Mutating a minibinder against a bacterial DNA repair methyltransferase

The starting design was a 79-residue minibinder with three helices, two of which lay against the target, together with the loop between them. The target was a bacterial methylated-DNA--[protein]-cysteine S-methyltransferase.

Target sequence: MLNCASLFESGLGIGVVQANGLGVCRVHLPVSDGSYLREFGDVPSSALTQRVAEMLKLYFKGERQAFDDIPVDLSAVTPFRRRMLELIRAVPFGEVWTYGQVAKAAGVPGAARAVGGAMAANPIPVIIPCHRVVAGDGRLTGFSAPGGIASKEYLLRVEHVEFKGQRIFLKK

Starting binder sequence: MTEDEERQLRALLAGFDMDEDDEPLTIEEGKFFALELVEIRRSTDDPQLIRLVRAAARRLLRRARPEDRARVRAILARQ

This is the structural model for those sequences.
């Protein structure tokens, strides 16, 4: 089936969610330059993209959303990265895990860079919340979404995560 | 090469170079990235992607600790 898309507004500009017959396949974090309106404005929406776009609109206002039951299509990522992204999907709103905690949960302790690779491959940020994975000392490292570390910080502040300076306050 | 394939390869390269301190990869990381490259190689007949996978494999070996390179190379050869 054809890909569908819906736009959502935020304080950072316009974002996009795309879905196919398997589920949500792409989220584009908001940008302010109008490019997504030009690229996706004529793409048909679906009930799924409309629902998720409204959830993303509310999320960017700071409201918790239940993304964990949204169908997703991760078939474009390797099976190991899909396993990593599915573990990351379980990290709750307003909480963080470290790269090492994710690697341990995945059965590959000592492979924190593997987590970083899976996060860089994530086609559906927010729904799969890679921004909730941080360095063991609370630094916001290695994020390749548009806006880089600034986007990661913004998403964590949307979720009311506590900062000490530029570091996340990690609860023990 | 599709946009999805390009993104996946770019993500793999970002994983290699995630830490600017350029510490060598651990053996666990070297093995993981090697297995990932083998899987990508097996999933495609696109000559451009194959060339990029081979370049990534050479870069992976340079990032591995010297003592780990033989083991990483052995995994890469499973293609």
């Amino acid at each position: 089936m054809l890909n569908c898309a819906s736009l959502f507004e935020s304080g950072l500009g316009i974002g996009v969610v795309q879905a196919n017959g398997l589920g949500v396949c792409r989220v584009h974090l908001p940008v302010s330059d109008g490019s997504y309106l030009r690229e996706f404005g004529d793409v048909p929406s679906s009930a799924l993209t409309q629902r998720v776009a409204e959830m993303l609109k509310l999320y960017f206002k700071g409201e918790r959303q239940a993304f964990d039951d949204i169908p997703v299509d991760l078939s474009a990522v390797t099976p190991f990265r899909r396993r990593m992204l599915e573990l990351i999907r379980a990290v709750p709103f307003g909480e963080v895990w470290t790269y090492g905690q994710v690697a341990k949960a995945a059965g590959v302790p000592g492979a924190a860079r593997a987590v970083g690779g899976a996060m860089a491959a994530n086609p559906i940020p927010v729904i799969i919340p890679c921004h909730r994975v941080v360095a063991g000392d609370g630094r916001l490292t290695g994020f390749s979404a548009p806006g880089g570390i600034a986007s990661k910080e913004y998403l964590l502040r949307v979720e009311h995560v506590e900062f000490k300076g530029q570091r996340i306050f990690l609860k023990k | 090469m599709t946009e999805d394939e390009e993104r996946q390869l770019r993500a793999l390269l970002a994983g290699f170079d995630m830490d600017e301190d350029d510490e060598p990869l651990t053996i666990e990381e070297g093995k993981f990235f090697a297995l990932e490259l083998v899987e990508i190689r097996r999933s495609t007949d696109d000559p451009q992607l194959i060339r990029l996978v081979r370049a990534a494999a050479r870069r992976l070996l340079r990032r591995a600790r010297p003592e780990d390179r033989a083991r990483v190379r052995a995994i890469l050869a499973r293609q």

The binder's first helix ran past target A76, R81, A120 and A121. Its loop met target Y99, G110 and R113, and its second helix covered target T78 to R81 and A111 to A114. All structures and mutation effects here were computed, not measured. Each step made one mutation in the incumbent, the best binder so far.

The first step was L12->T in the first helix, where the leucine only grazed target R81. In its presence, predicted binding appeared enhanced, and the mutation was kept. The threonine hydrogen-bonded to target R81, which leucine's side chain cannot do. That probably outweighed the loss of a hydrogen bond between binder E36 and target T78.

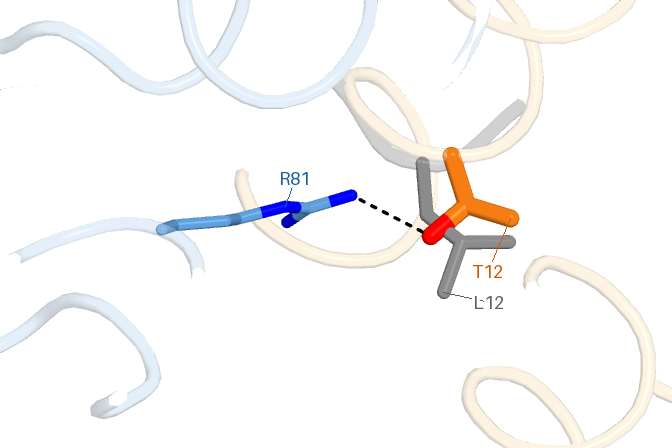
L12->T beside target R81, with the old side chain gray, the new one orange and target residues blue. Here and below, any dashes link polar atoms that lie close in one sampled model; only those that persist from model to model count as bonds in the text.

G15->Q replaced a first-helix glycine that lightly touched target R113, G116 and G117. For this variant, predicted affinity declined, and the glycine stayed. No reliable pose emerged, but a helix passing so near the target's backbone may have had little room for a side chain.

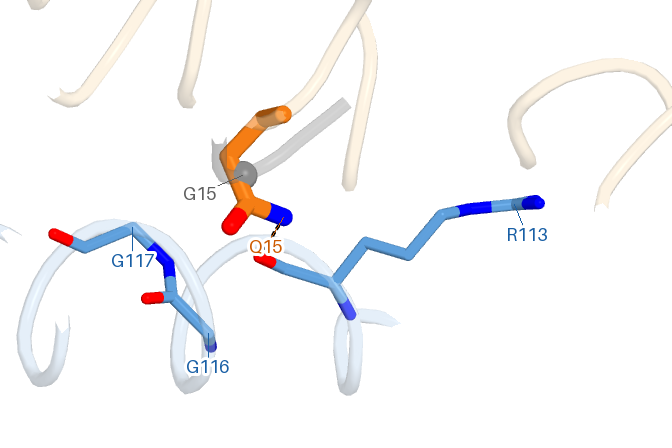
G15->Q with target R113, G116 and G117.

Q79->M changed the binder's last residue, which had no lasting contact with the target. According to the prediction, it left binding essentially unaffected, and the incumbent stood. Methionine found no steady partner either, as might be expected of a chain end away from the interface.

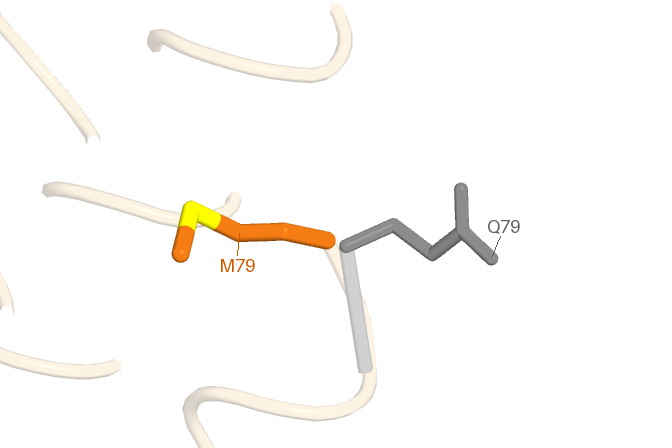
Q79->M, with no target residue near enough to draw.

E29->R reversed a charge in the second helix. The glutamate had rested against target A111 and R113, hydrogen-bonded to the backbone of target A112 and R113, and formed a salt bridge with that arginine. Honestly, the mutant looked like a long step backward in predicted binding, and it was dropped. It could not be placed with confidence. Arginine presumably could not accept those hydrogen bonds and also repelled target R113.

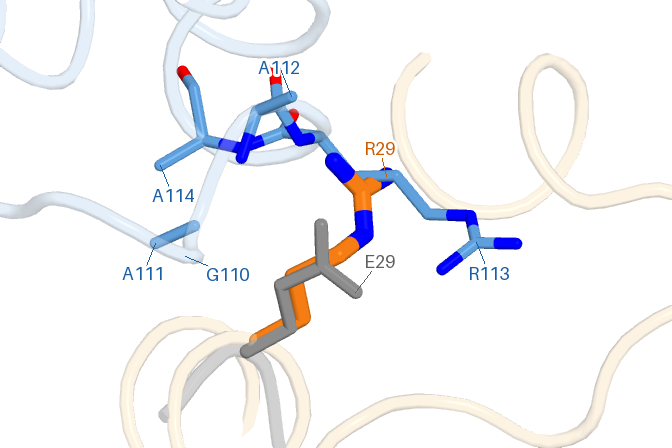
E29->R laid onto the earlier design's pose, with target G110 through A114.

E39->I altered a second-helix glutamate that had touched target P79 at the start but had no steady contact in the incumbent. Here was the deal with this variant: it was predicted to bind better, and it became the incumbent. Isoleucine packed against target T78, whose methyl group plausibly suited a nonpolar neighbour. Elsewhere, binder E3 gained a salt bridge with target R26, while binder D4 and R7 settled against target A76 and A121, respectively, so the benefit may have been partly indirect.

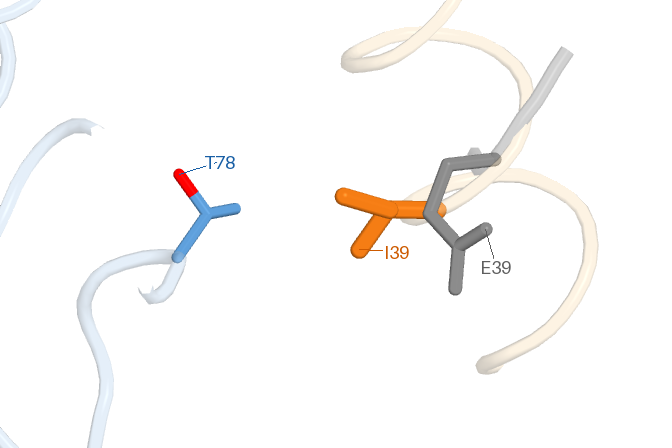
E39->I with target T78.

R63->W replaced a third-helix arginine that sat near the like charge of target R113. The mutant's predicted binding was greatly diminished, and the arginine stayed. No trustworthy pose was found, and the contacts did not explain the loss, since removing a repulsion should help. Perhaps the arginine stabilized the acidic binder itself, or tryptophan was too bulky.

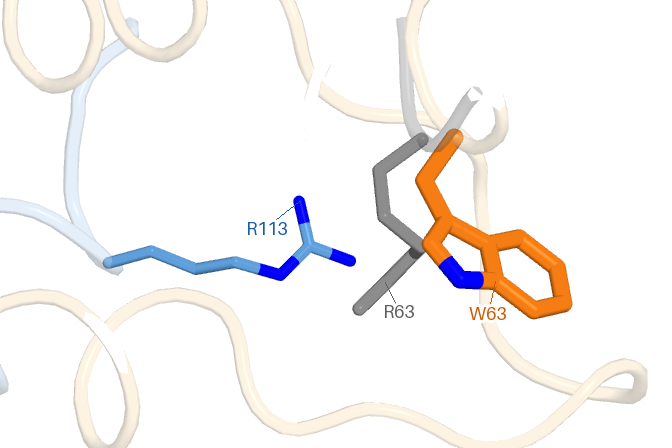
R63->W with target R113.

T26->A changed a loop threonine that hydrogen-bonded to the backbone of target G110. With alanine present, modelled binding appeared diminished, and the incumbent remained. Alanine merely brushed target G110, and binder P24 lost a backbone hydrogen bond to target R113. The threonine hydroxyl probably helped pin the loop in place.

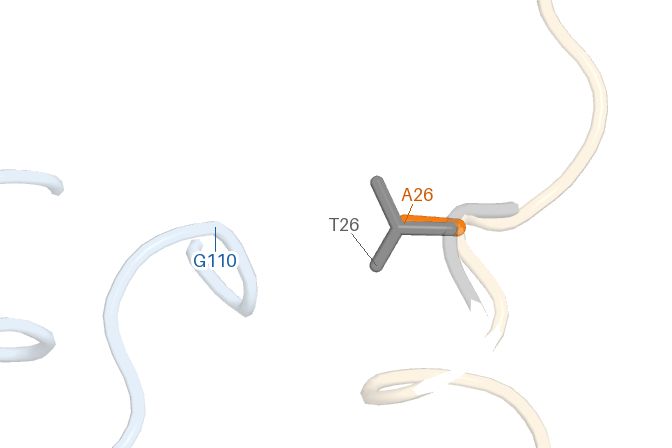
T26->A with target G110.

T12->I exchanged the threonine that hydrogen-bonded to target R81 for another branched residue. For this variant, computed affinity declined, so threonine was retained. Isoleucine hardly touched target R81, and binder Q8 lost a hydrogen bond to the same arginine. Binder E3 and R7 also lost their contacts with target R26 and A121. Threonine's advantage therefore seemed to lie in its hydroxyl more than its branching.

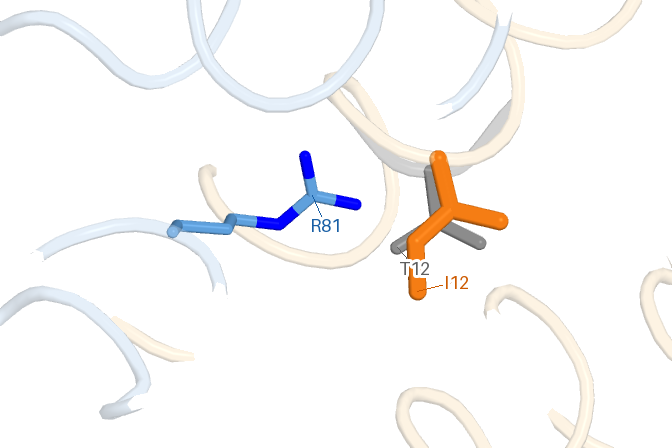
T12->I with target R81.

E29->M put a neutral side chain in place of the glutamate that engaged target A111, A112 and R113. According to the prediction, it sharply decreased binding, and it was discarded. There was no dependable pose. Since methionine brought no positive charge, repulsion could not account for both results here; the likelier common cause was losing the carboxylate's hydrogen bonds and salt bridge.

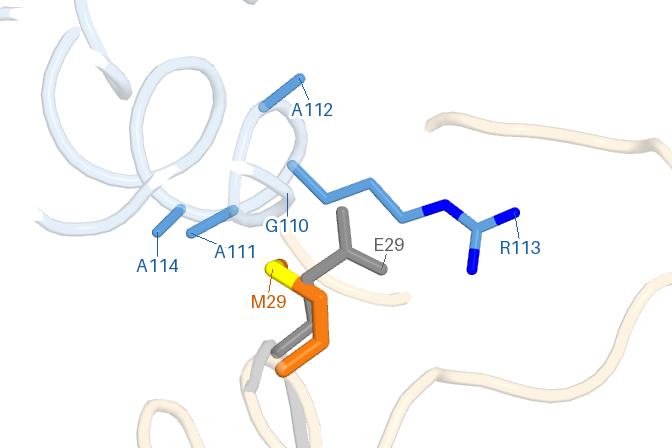
E29->M with target G110 through A114.

F33->H changed a second-helix phenylalanine that lay against target R113 and A114. Frankly, the mutant looked like a major setback in predicted binding, and it was not kept. Its placement was uncertain. Histidine's smaller, more polar ring may have been a poor cover for the alanine methyl and the arginine's hydrocarbon stem.

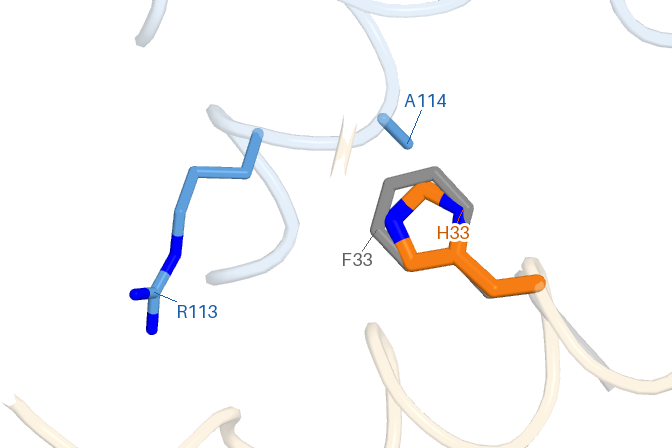
F33->H with target R113 and A114.

F33->I tried an aliphatic residue where the same ring met target R113 and A114. The upshot was that it was predicted to bind far worse, leaving the incumbent in place. No convincing pose appeared. Hydrophobicity alone was apparently insufficient, perhaps because a branched side chain lacked the ring's reach and flat face.

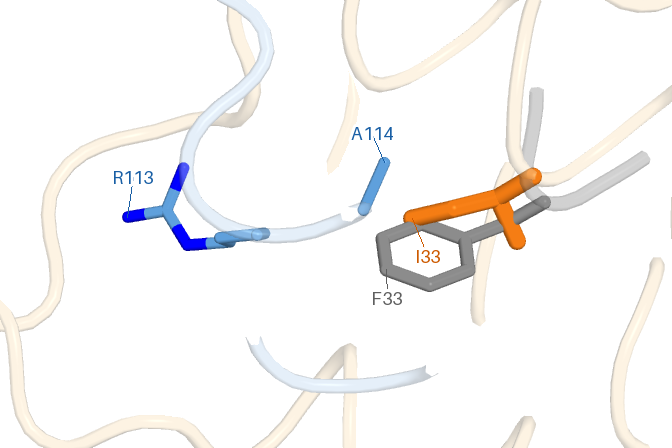
F33->I with target R113 and A114.

F33->D put an acid in place of that ring beside target R113 and A114. This mutant's modelled binding was severely diminished, and phenylalanine stayed. The pose was again unresolved. Any attraction to the arginine probably could not repay the lost packing and the cost of burying a charge.

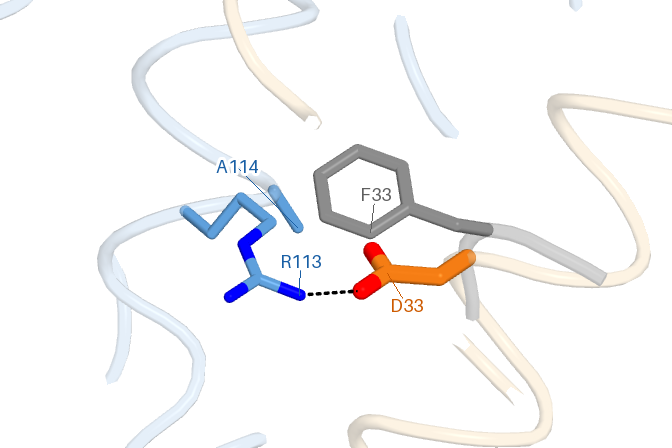
F33->D with target R113 and A114.

M18->E replaced a loop methionine that leaned on target Y99 and R113. In its presence, predicted binding appeared about the same, and the mutation was not carried forward. Glutamate made no steady target contact, and binder P24 lost its backbone hydrogen bond to target R113. These contacts may have contributed little, or glutamate's general attraction to a positive surface may have offset their loss.

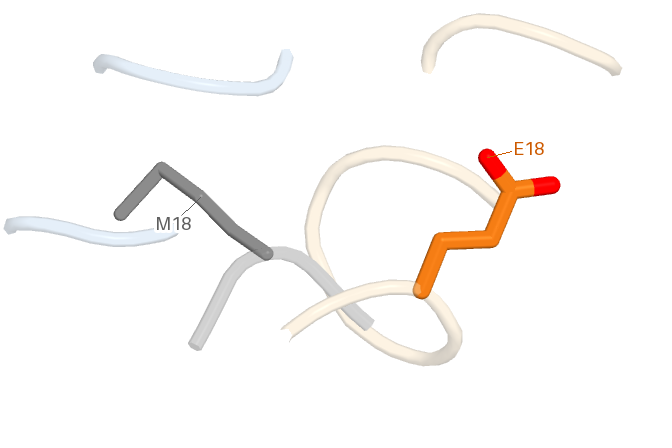
M18->E, with the old binder laid onto the new pose and no target residue near enough to draw.

A14->I enlarged a first-helix alanine that only just reached target A120. For this variant, predicted affinity improved greatly, making it the incumbent. Isoleucine packed against target A120, and binder E29 added a contact with target G110. The larger nonpolar side chain probably filled space that alanine had left open.

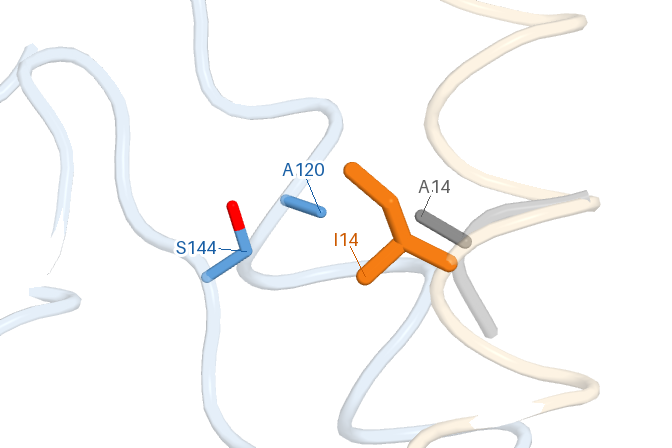
A14->I with target A120 and S144.

D19->A removed a loop carboxylate in marginal contact with target R113. According to the prediction, it strongly decreased binding, and aspartate was retained. Alanine's contact was similarly faint, but the interface shifted: binder R7, E29 and F32 lost contact with target P123, G110 and V108, respectively, and binder F32 picked up target A114. Aspartate may have shaped the loop or attracted the arginine from a distance.

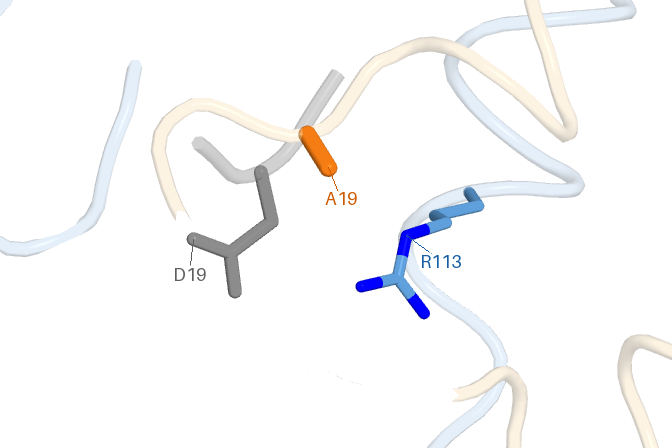
D19->A with target R113.

T12->W put a large aromatic residue where threonine hydrogen-bonded to target R81. Honestly, the mutant looked far worse in predicted binding, and it was set aside. Tryptophan only skimmed the arginine. Binder F32 gained contact with target A114, but binder E3, D4 and R7 lost their holds on target R26, A76 and A121. Besides forfeiting the hydrogen bond, the bulky ring may have displaced the first helix.

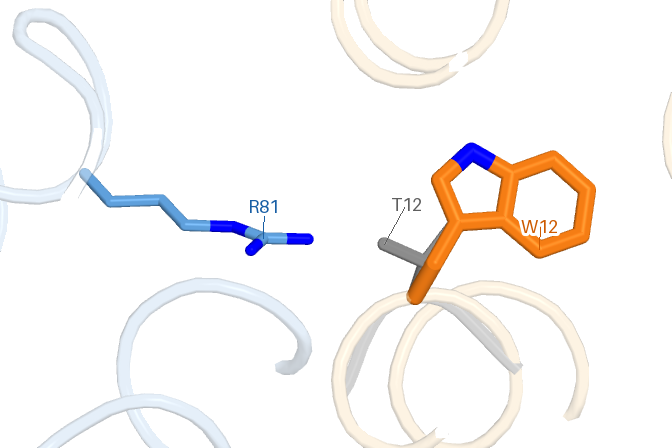
T12->W with target R81.

F32->L shrank a second-helix phenylalanine that by then rested on target F80, V108 and A111. Here was the deal with this variant: it was predicted to bind far better, and it became the incumbent. Leucine kept target F80 and traded the other contacts for target A114. Binder Q8 and D19 also came to rest against target T78 and R113, suggesting that the smaller side chain let the binder sit more snugly.

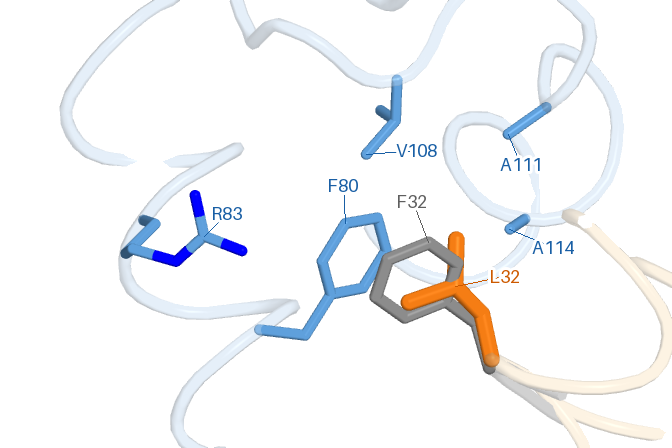
F32->L with target F80, R83, V108, A111 and A114.

The best design overall carried L12->T + A14->I + F32->L + E39->I. It was predicted to bind far better than the start, with a confidently modelled interface.

Final binder sequence: MTEDEERQLRATLIGFDMDEDDEPLTIEEGKLFALELVIIRRSTDDPQLIRLVRAAARRLLRRARPEDRARVRAILARQ

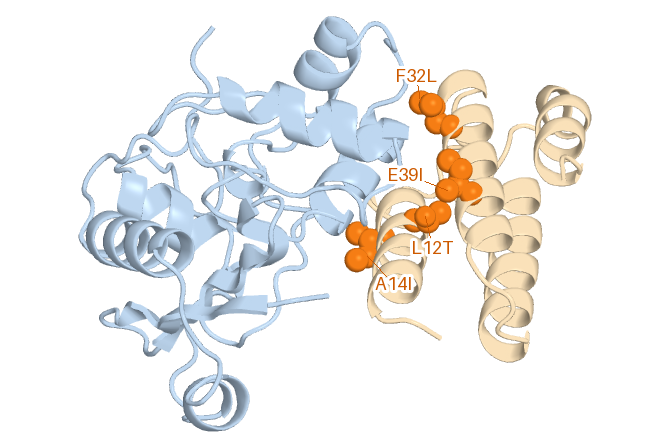
The final complex, with the target pale blue, the binder pale orange and the side chains that differ from the start as orange spheres.

The predictions favored a binder that surrounded target R113 and bonded to the backbone nearby. On the binder, that meant glutamate at 29, phenylalanine at 33, threonine at 26 and aspartate at 19. Facing target R81, they favored a small hydrogen-bonding residue at binder position 12, alongside the salt bridge from binder E36, which was never varied. Medium-sized aliphatic residues suited the nonpolar patches: binder I14 on target A120, binder L32 on target F80 and A114, and binder I39 on target T78.

The predictions argued against removing the binder's acids at 19 and 29 or its hydroxyl at 26, and against polar or aliphatic replacements at 33. They also disfavored larger hydrophobic residues at 12, glutamine in place of glycine at 15, and tryptophan in place of arginine at 63.